# Substitutions in a minibinder against ribosomal protein bL21

The target is bL21, a protein of the large ribosomal subunit, from Chlorobiales. The site lies mainly on its beta strands, with contributions from nearby loops.

Target sequence: MQALIEISDKQYLVKKGDTLFVPRQQTAIGDTMEISSMATIDGANTVLNPAVSVKAKVLGHVKDDKVVVFKKKRRKRYQSRNGHRQQMTQIEVVSL

Starting design, a helical minibinder of 67 residues: GRMMARRIIRRSRRVAREHKTRETRRLVRFIVNILLEITPGTSEAEVADRVAVAGAILRALIIMLNQ

Computed backbone of the complex, before any changes:
């Protein structure tokens, strides 16, 4: 059984037991997030806007390591990149 | 295959134009996005999987809207 969820304007198709990285959430490590599902897909059986929520446990908060692609034109880096690191939260889907 | 994906995209966009609820637009956005990720390098198995998921959601949406 799969569920379609939306977190921070990004959509994810998930199954029980999946782990994924999503944009940083405020939920503490070890706590559970409750996320409204947009649809559930169970073989040929698709339910839209189900009353059931997806529950996901927060495994950790991380920053992606900055992949500083050393560009041969350093002036371009000054204009277009500020060394931004993406803050992410790893979650595990515990129930659908 | 890829031709079915294009048909699903066109139908989904028409549904969103005719039914302007937030939930319809969100579902259509998902349908269109997973199909637009198909490239010439995408395997036929992956294409079929994406078409099946998108089609299932679209069919359910059309049924719901005909209520």
């Amino acid at each position: 059984m799969q569920a379609l969820i939306e977190i921070s304007d990004k959509q994810y198709l998930v199954k029980k037991g999946d782990t994924l990285f999503v944009p940083r959430q405020q939920t503490a490590i070890g706590d559970t997030m409750e996320i409204s599902s947009m649809a559930t897909i169970d073989g040929a059986n698709t339910v839209l806007n189900p009353a059931v929520s997806v529950k996901a446990k927060v495994l950790g908060h991380v920053k992606d390591d900055k992949v500083v692609v050393f560009k041969k034109k350093r002036r371009k880096r000054y204009q277009s990149r500020n060394g931004h690191r993406q803050q992410m939260t790893q979650i595990e889907v515990v129930s659908l | 295959g890829r031709m079915m994906a294009r048909r699903i995209i066109r139908r989904s966009r028409r549904v969103a134009r005719e039914h302007k609820t937030r939930e319809t637009r969100r579902l259509v956005r998902f349908i269109v996005n997973i199909l637009l990720e198909i490239t010439p390098g995408t395997s036929e198995a992956e294409v079929a999987d994406r078409v099946a998921v998108a089609g299932a959601i679209l069919r359910a949406l059309i049924i719901m809207l005909n209520q």

Every structure and every effect on binding described here comes from computation, not experiment. Each step is compared with the baseline, meaning the best design so far.

## 1. A to W at position 60

Q: Binder A60, in helix 3, rests against target T46 and L48. Does changing it to W gain or lose affinity?

A: It is predicted to lose affinity. The variant has no reliable docked position, perhaps because the indole ring needs more room than this spot offers.

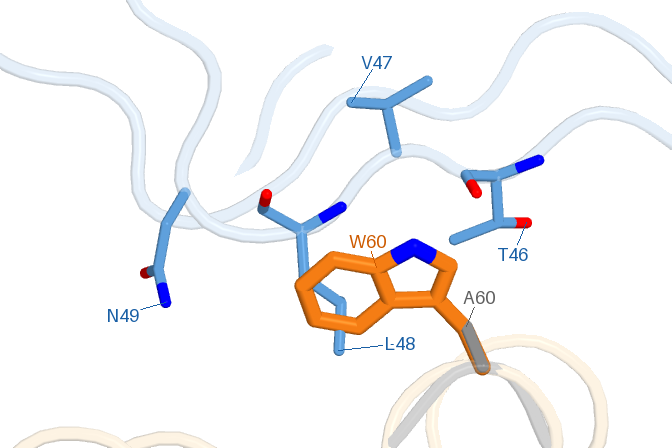
A to W at position 60, overlaid on the baseline pose, with the old side chain gray, the new one orange, and target T46, V47, L48 and N49 blue. Each close-up shows one of several predicted models, with close polar atoms joined by dashes; the description keeps to bonds found in a majority of the models.

## 2. I to A at position 57

Q: Binder I57, in helix 3, contacts target I41. Is substitution with A positive, negative or null for affinity?

A: Negative, according to the prediction. The binder's placement becomes uncertain, and a methyl group is probably too short to replace the hydrophobic packing of isoleucine.

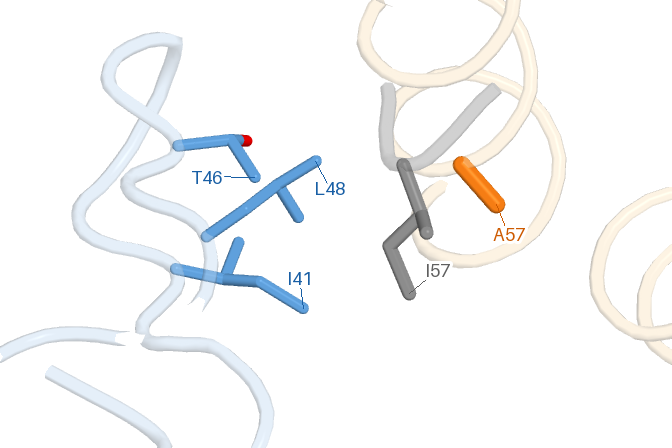
I to A at position 57, overlaid on the baseline pose, with target I41, T46 and L48.

## 3. A to Y at position 60

Q: Binder A60, beside target T46 and L48, becomes Y. Is this variant expected to keep, gain or lose binding?

A: It is expected to lose binding. No dependable complex emerges. As with W, a large ring plausibly holds helix 3 away from the target.

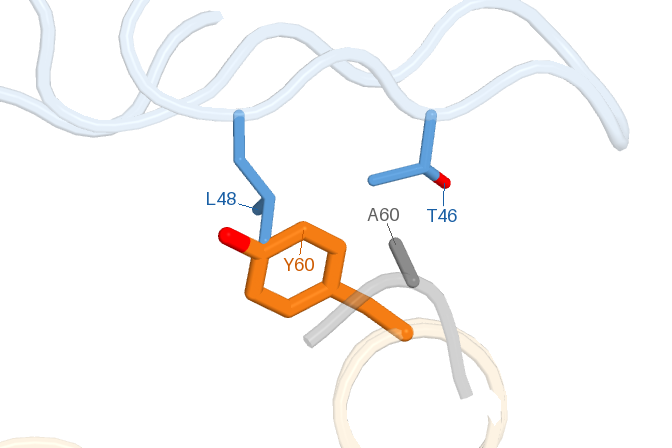
A to Y at position 60, overlaid on the baseline pose, with target T46 and L48.

## 4. M to A at position 64

Q: Binder M64, in helix 3, lies against target L48. Does A here improve binding over the baseline?

A: No, predicted binding is on a par, and M64 stays. A64 only grazes L48, which suggests that the long side chain contributes little.

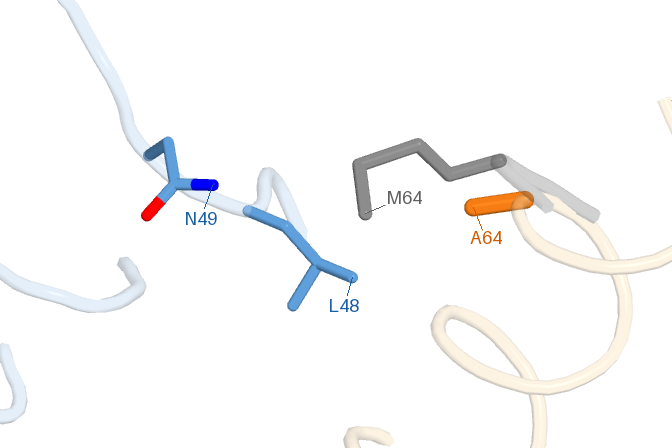
M to A at position 64, with target L48 and N49.

## 5. L to A at position 61

Q: Binder L61, in helix 3, also meets target L48. Does shortening it to A gain or lose affinity?

A: It loses predicted affinity, and the binder can no longer be placed with confidence. Leucine's nonpolar bulk seems to matter more than that of M64, whether for covering L48 or supporting the binder's fold.

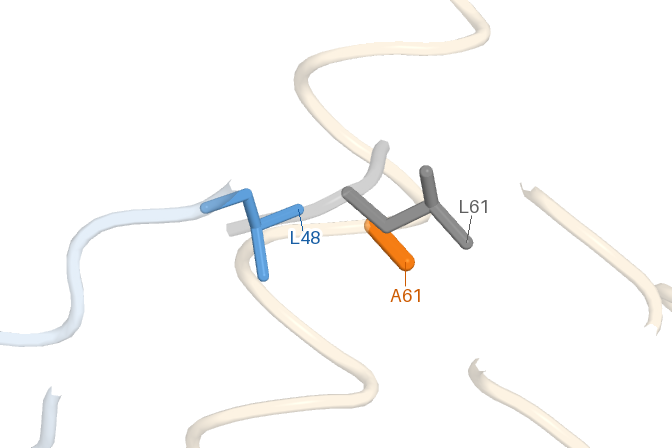
L to A at position 61, with target L48.

## 6. G to M at position 1

Q: Binder G1, in the terminal loop, makes no consistent target contact. How does M rate for affinity: positive, negative or null?

A: Null, as modelled. M1 makes no lasting contact either, which probably explains the result. The starting design remains the baseline.

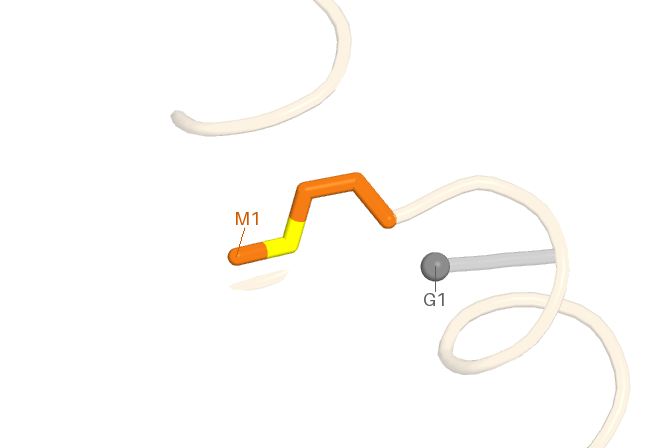
G to M at position 1, with no target residue near enough to draw.

## 7. F to W at position 30

Q: Binder F30, in helix 2, sits against target L4 and Q11. Should the W variant keep, gain or lose binding?

A: It is predicted to lose binding, and its bound arrangement is uncertain. Both residues are aromatic, so the size or polar NH of the indole may be the problem.

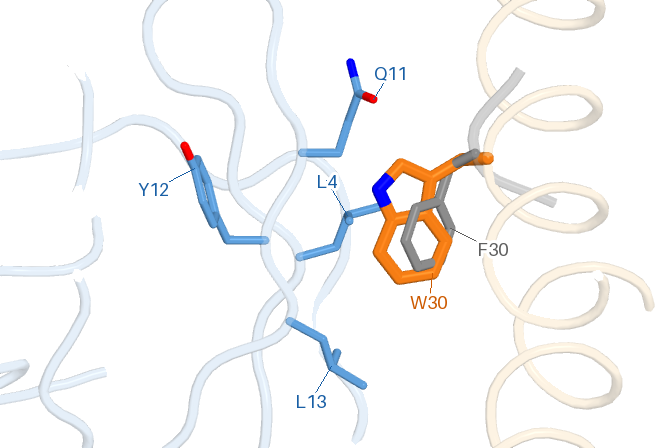
F to W at position 30, with target L4, Q11, Y12 and L13.

## 8. L to F at position 27

Q: Binder L27, in helix 2, touches target M38 and L48. Does substitution with F gain or lose affinity?

A: It gains a great deal of predicted affinity and becomes the baseline. F27 keeps both contacts and also reaches target L4, while binder A60 loses contact with target T46. The broad ring probably fills this hydrophobic patch more fully than leucine does.

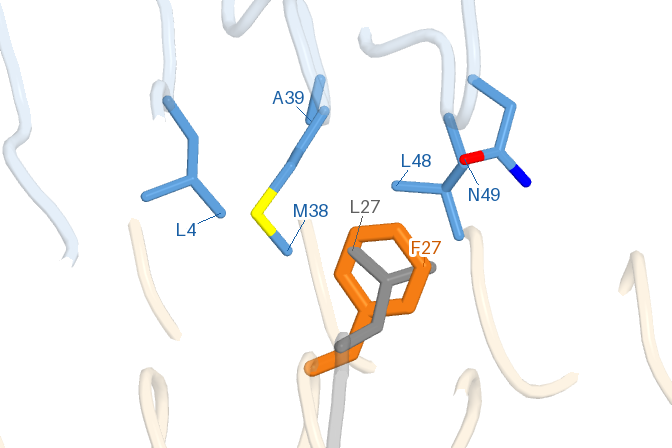
L to F at position 27, with target L4, M38, A39, L48 and N49.

## 9. A to G at position 56

Q: Binder A56, in helix 3, leans on target T46. Is G here positive, negative or null for affinity?

A: Positive in the prediction, so G56 joins F27 in the baseline. Glycine only brushes T46, and less contact does not itself explain a gain. Removing the methyl group may let the helix settle more comfortably.

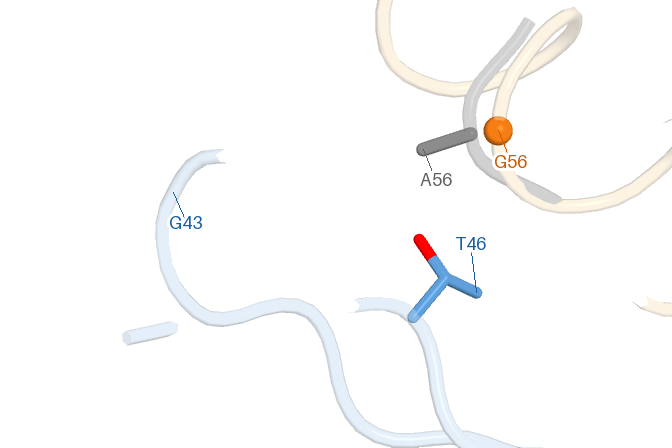
A to G at position 56, with target G43 and T46.

## 10. F to D at position 27

Q: Binder F27 spans target L4, M38 and L48. With D in its place, is binding expected to hold, rise or fall?

A: It is expected to fall sharply, so F27 stays. No reliable docking remains. Aspartate removes the ring and would put a charge among nonpolar side chains, where shedding water is likely costly.

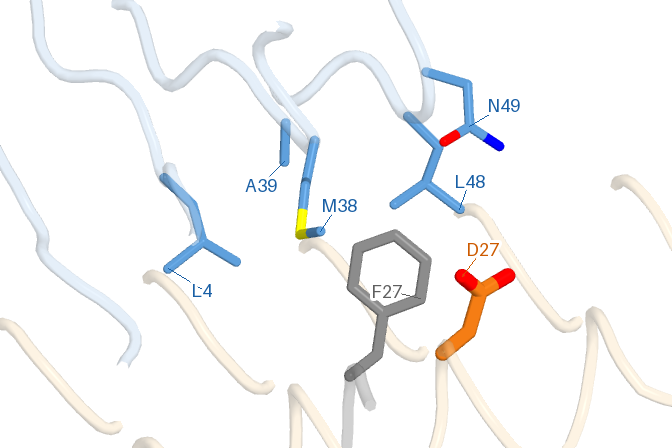
F to D at position 27, with target L4, M38, A39, L48 and N49.

## 11. I to H at position 34

Q: Binder I34, in helix 2, has no persistent contact with the target. Does the H version bind better than the baseline?

A: Yes, predicted binding improves, and H34 is carried forward. It lightly touches target L13, while binder I57 loses its contact with target I41. These changes do not clearly explain the gain, though a more polar residue may suit the interface edge.

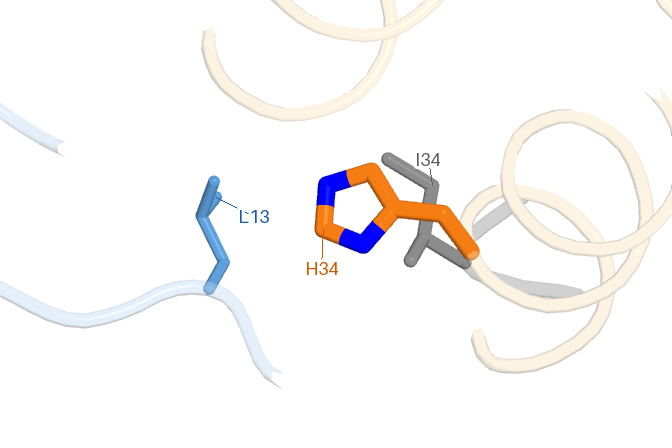
I to H at position 34, with target L13.

## 12. M to R at position 64

Q: Binder M64 still rests on target L48. Does changing it to R gain or lose affinity?

A: Neither; computed affinity is conserved, and the baseline stands. R64 keeps the L48 contact and adds a hydrogen bond to target N49. With A, M and R ranking alike, this position appears tolerant.

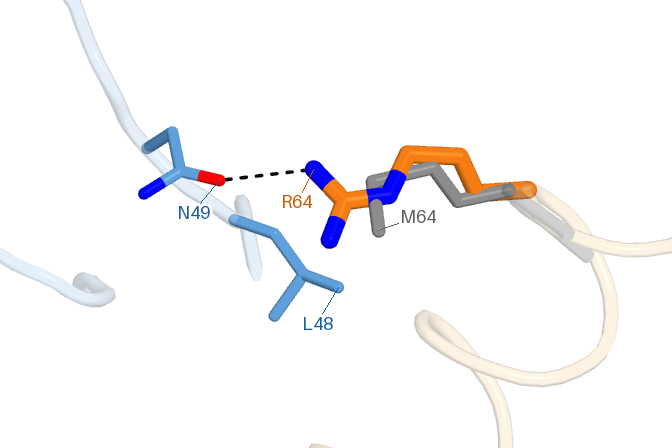
M to R at position 64, with target L48 and N49.

## 13. F to M at position 30

Q: Binder F30 now contacts target L4 and L13. Is substitution with M positive, negative or null for affinity?

A: Strongly negative, as modelled, so F30 stays. M30 keeps L4 but loses L13, while binder I57 regains target I41. Taken with the W variant, this suggests that the site prefers the size and flat shape of a phenyl ring.

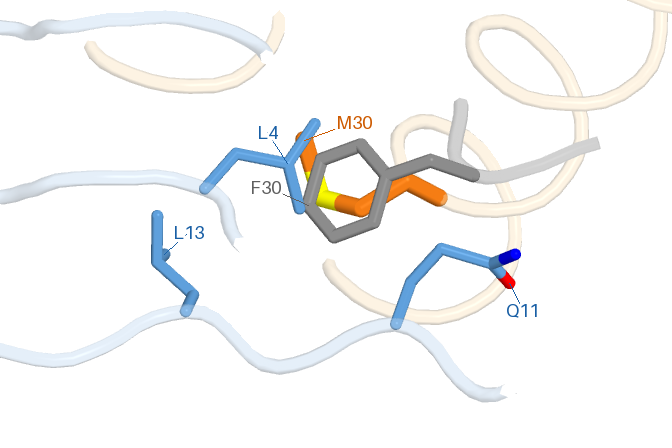
F to M at position 30, with target L4, Q11 and L13.

## 14. F to Y at position 27

Q: In the current baseline, binder F27 lies against target M38 and L48. Should the Y variant keep, gain or lose binding?

A: It is expected to keep it, and the baseline is unchanged. Y27 contacts target L4, M38 and L48, and hydrogen bonds to the backbones of M38 and N49 and the side chain of N49. Those bonds may only repay the cost of taking the hydroxyl out of water.

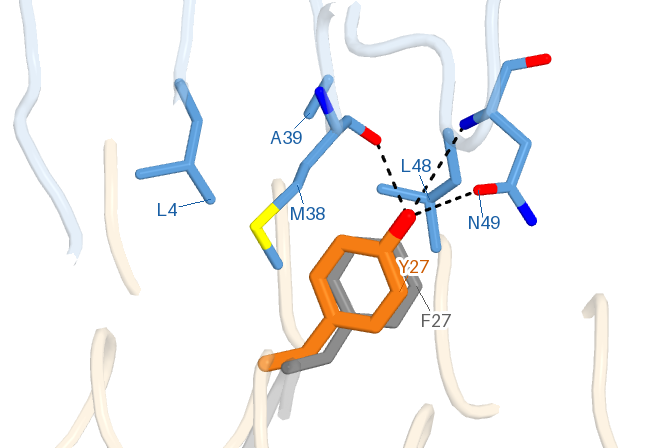
F to Y at position 27, with target L4, M38, A39, L48 and N49.

## 15. A to F at position 60

Q: Binder A60 now touches just target L48. Does F here improve binding over the baseline?

A: No, predicted binding declines steeply, and A60 stays. The variant has no trustworthy bound position. W, Y and F all fare worse than alanine, pointing to crowding as the likely cause.

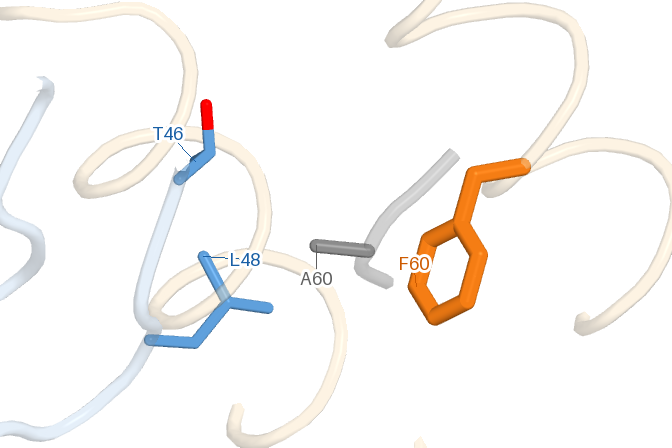
A to F at position 60, overlaid on the baseline pose, with target T46 and L48.

## 16. R to Y at position 26

Q: Binder R26, in helix 2, forms a salt bridge with target E6 and touches M38. Does substitution with Y gain or lose affinity?

A: Neither; predicted affinity is conserved, and R26 is retained. Y26 lies against target L4, E6, Q11 and M38, and both it and binder F30 gain backbone hydrogen bonds to Q11. These interactions plausibly offset the lost salt bridge.

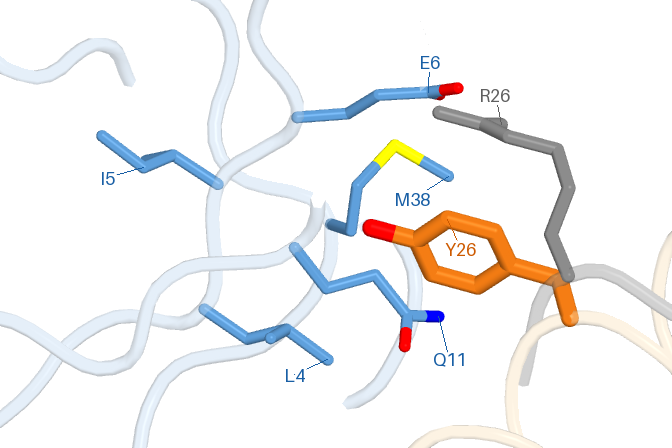
R to Y at position 26, with target L4, I5, E6, Q11 and M38.

## What the target wants from a binder

The best design combines L to F at position 27, A to G at position 56 and I to H at position 34. Its predicted binding is far better than that of the start, and its interface is modelled with confidence.

Final sequence: GRMMARRIIRRSRRVAREHKTRETRRFVRFIVNHLLEITPGTSEAEVADRVAVAGGILRALIIMLNQ

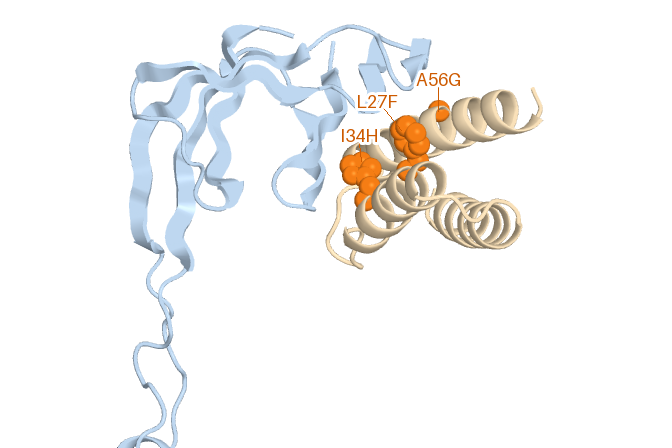
The final complex, with the target pale blue, the binder pale orange, and side chains that differ from the start as orange spheres.

The predictions favor aromatic rings on binder helix 2 covering the target's hydrophobic strands. Position 27 takes F or Y against target M38 and L48, and position 30 prefers F against target L4 and L13. On helix 3, they favor a small A60 and a larger aliphatic L61 beside target L48. G is preferred to A at position 56, and H to I at position 34. I57 outranks alanine in the starting design, although its contact with target I41 is absent from the final model.

Binder position 26 accepts either arginine's salt bridge to target E6 or tyrosine's broader packing, and position 64 tolerates A, M or R. In the final model, binder E23 hydrogen bonds to target N49 and binder V53 contacts target L13, but neither is varied here.

The predictions disfavor aspartate at position 27, W or M at position 30, aromatic bulk at position 60, and trimming I57 or L61 to alanine. Variants with extra hydrogen bonds only match the baseline, so well-fitted nonpolar packing appears to be the first priority.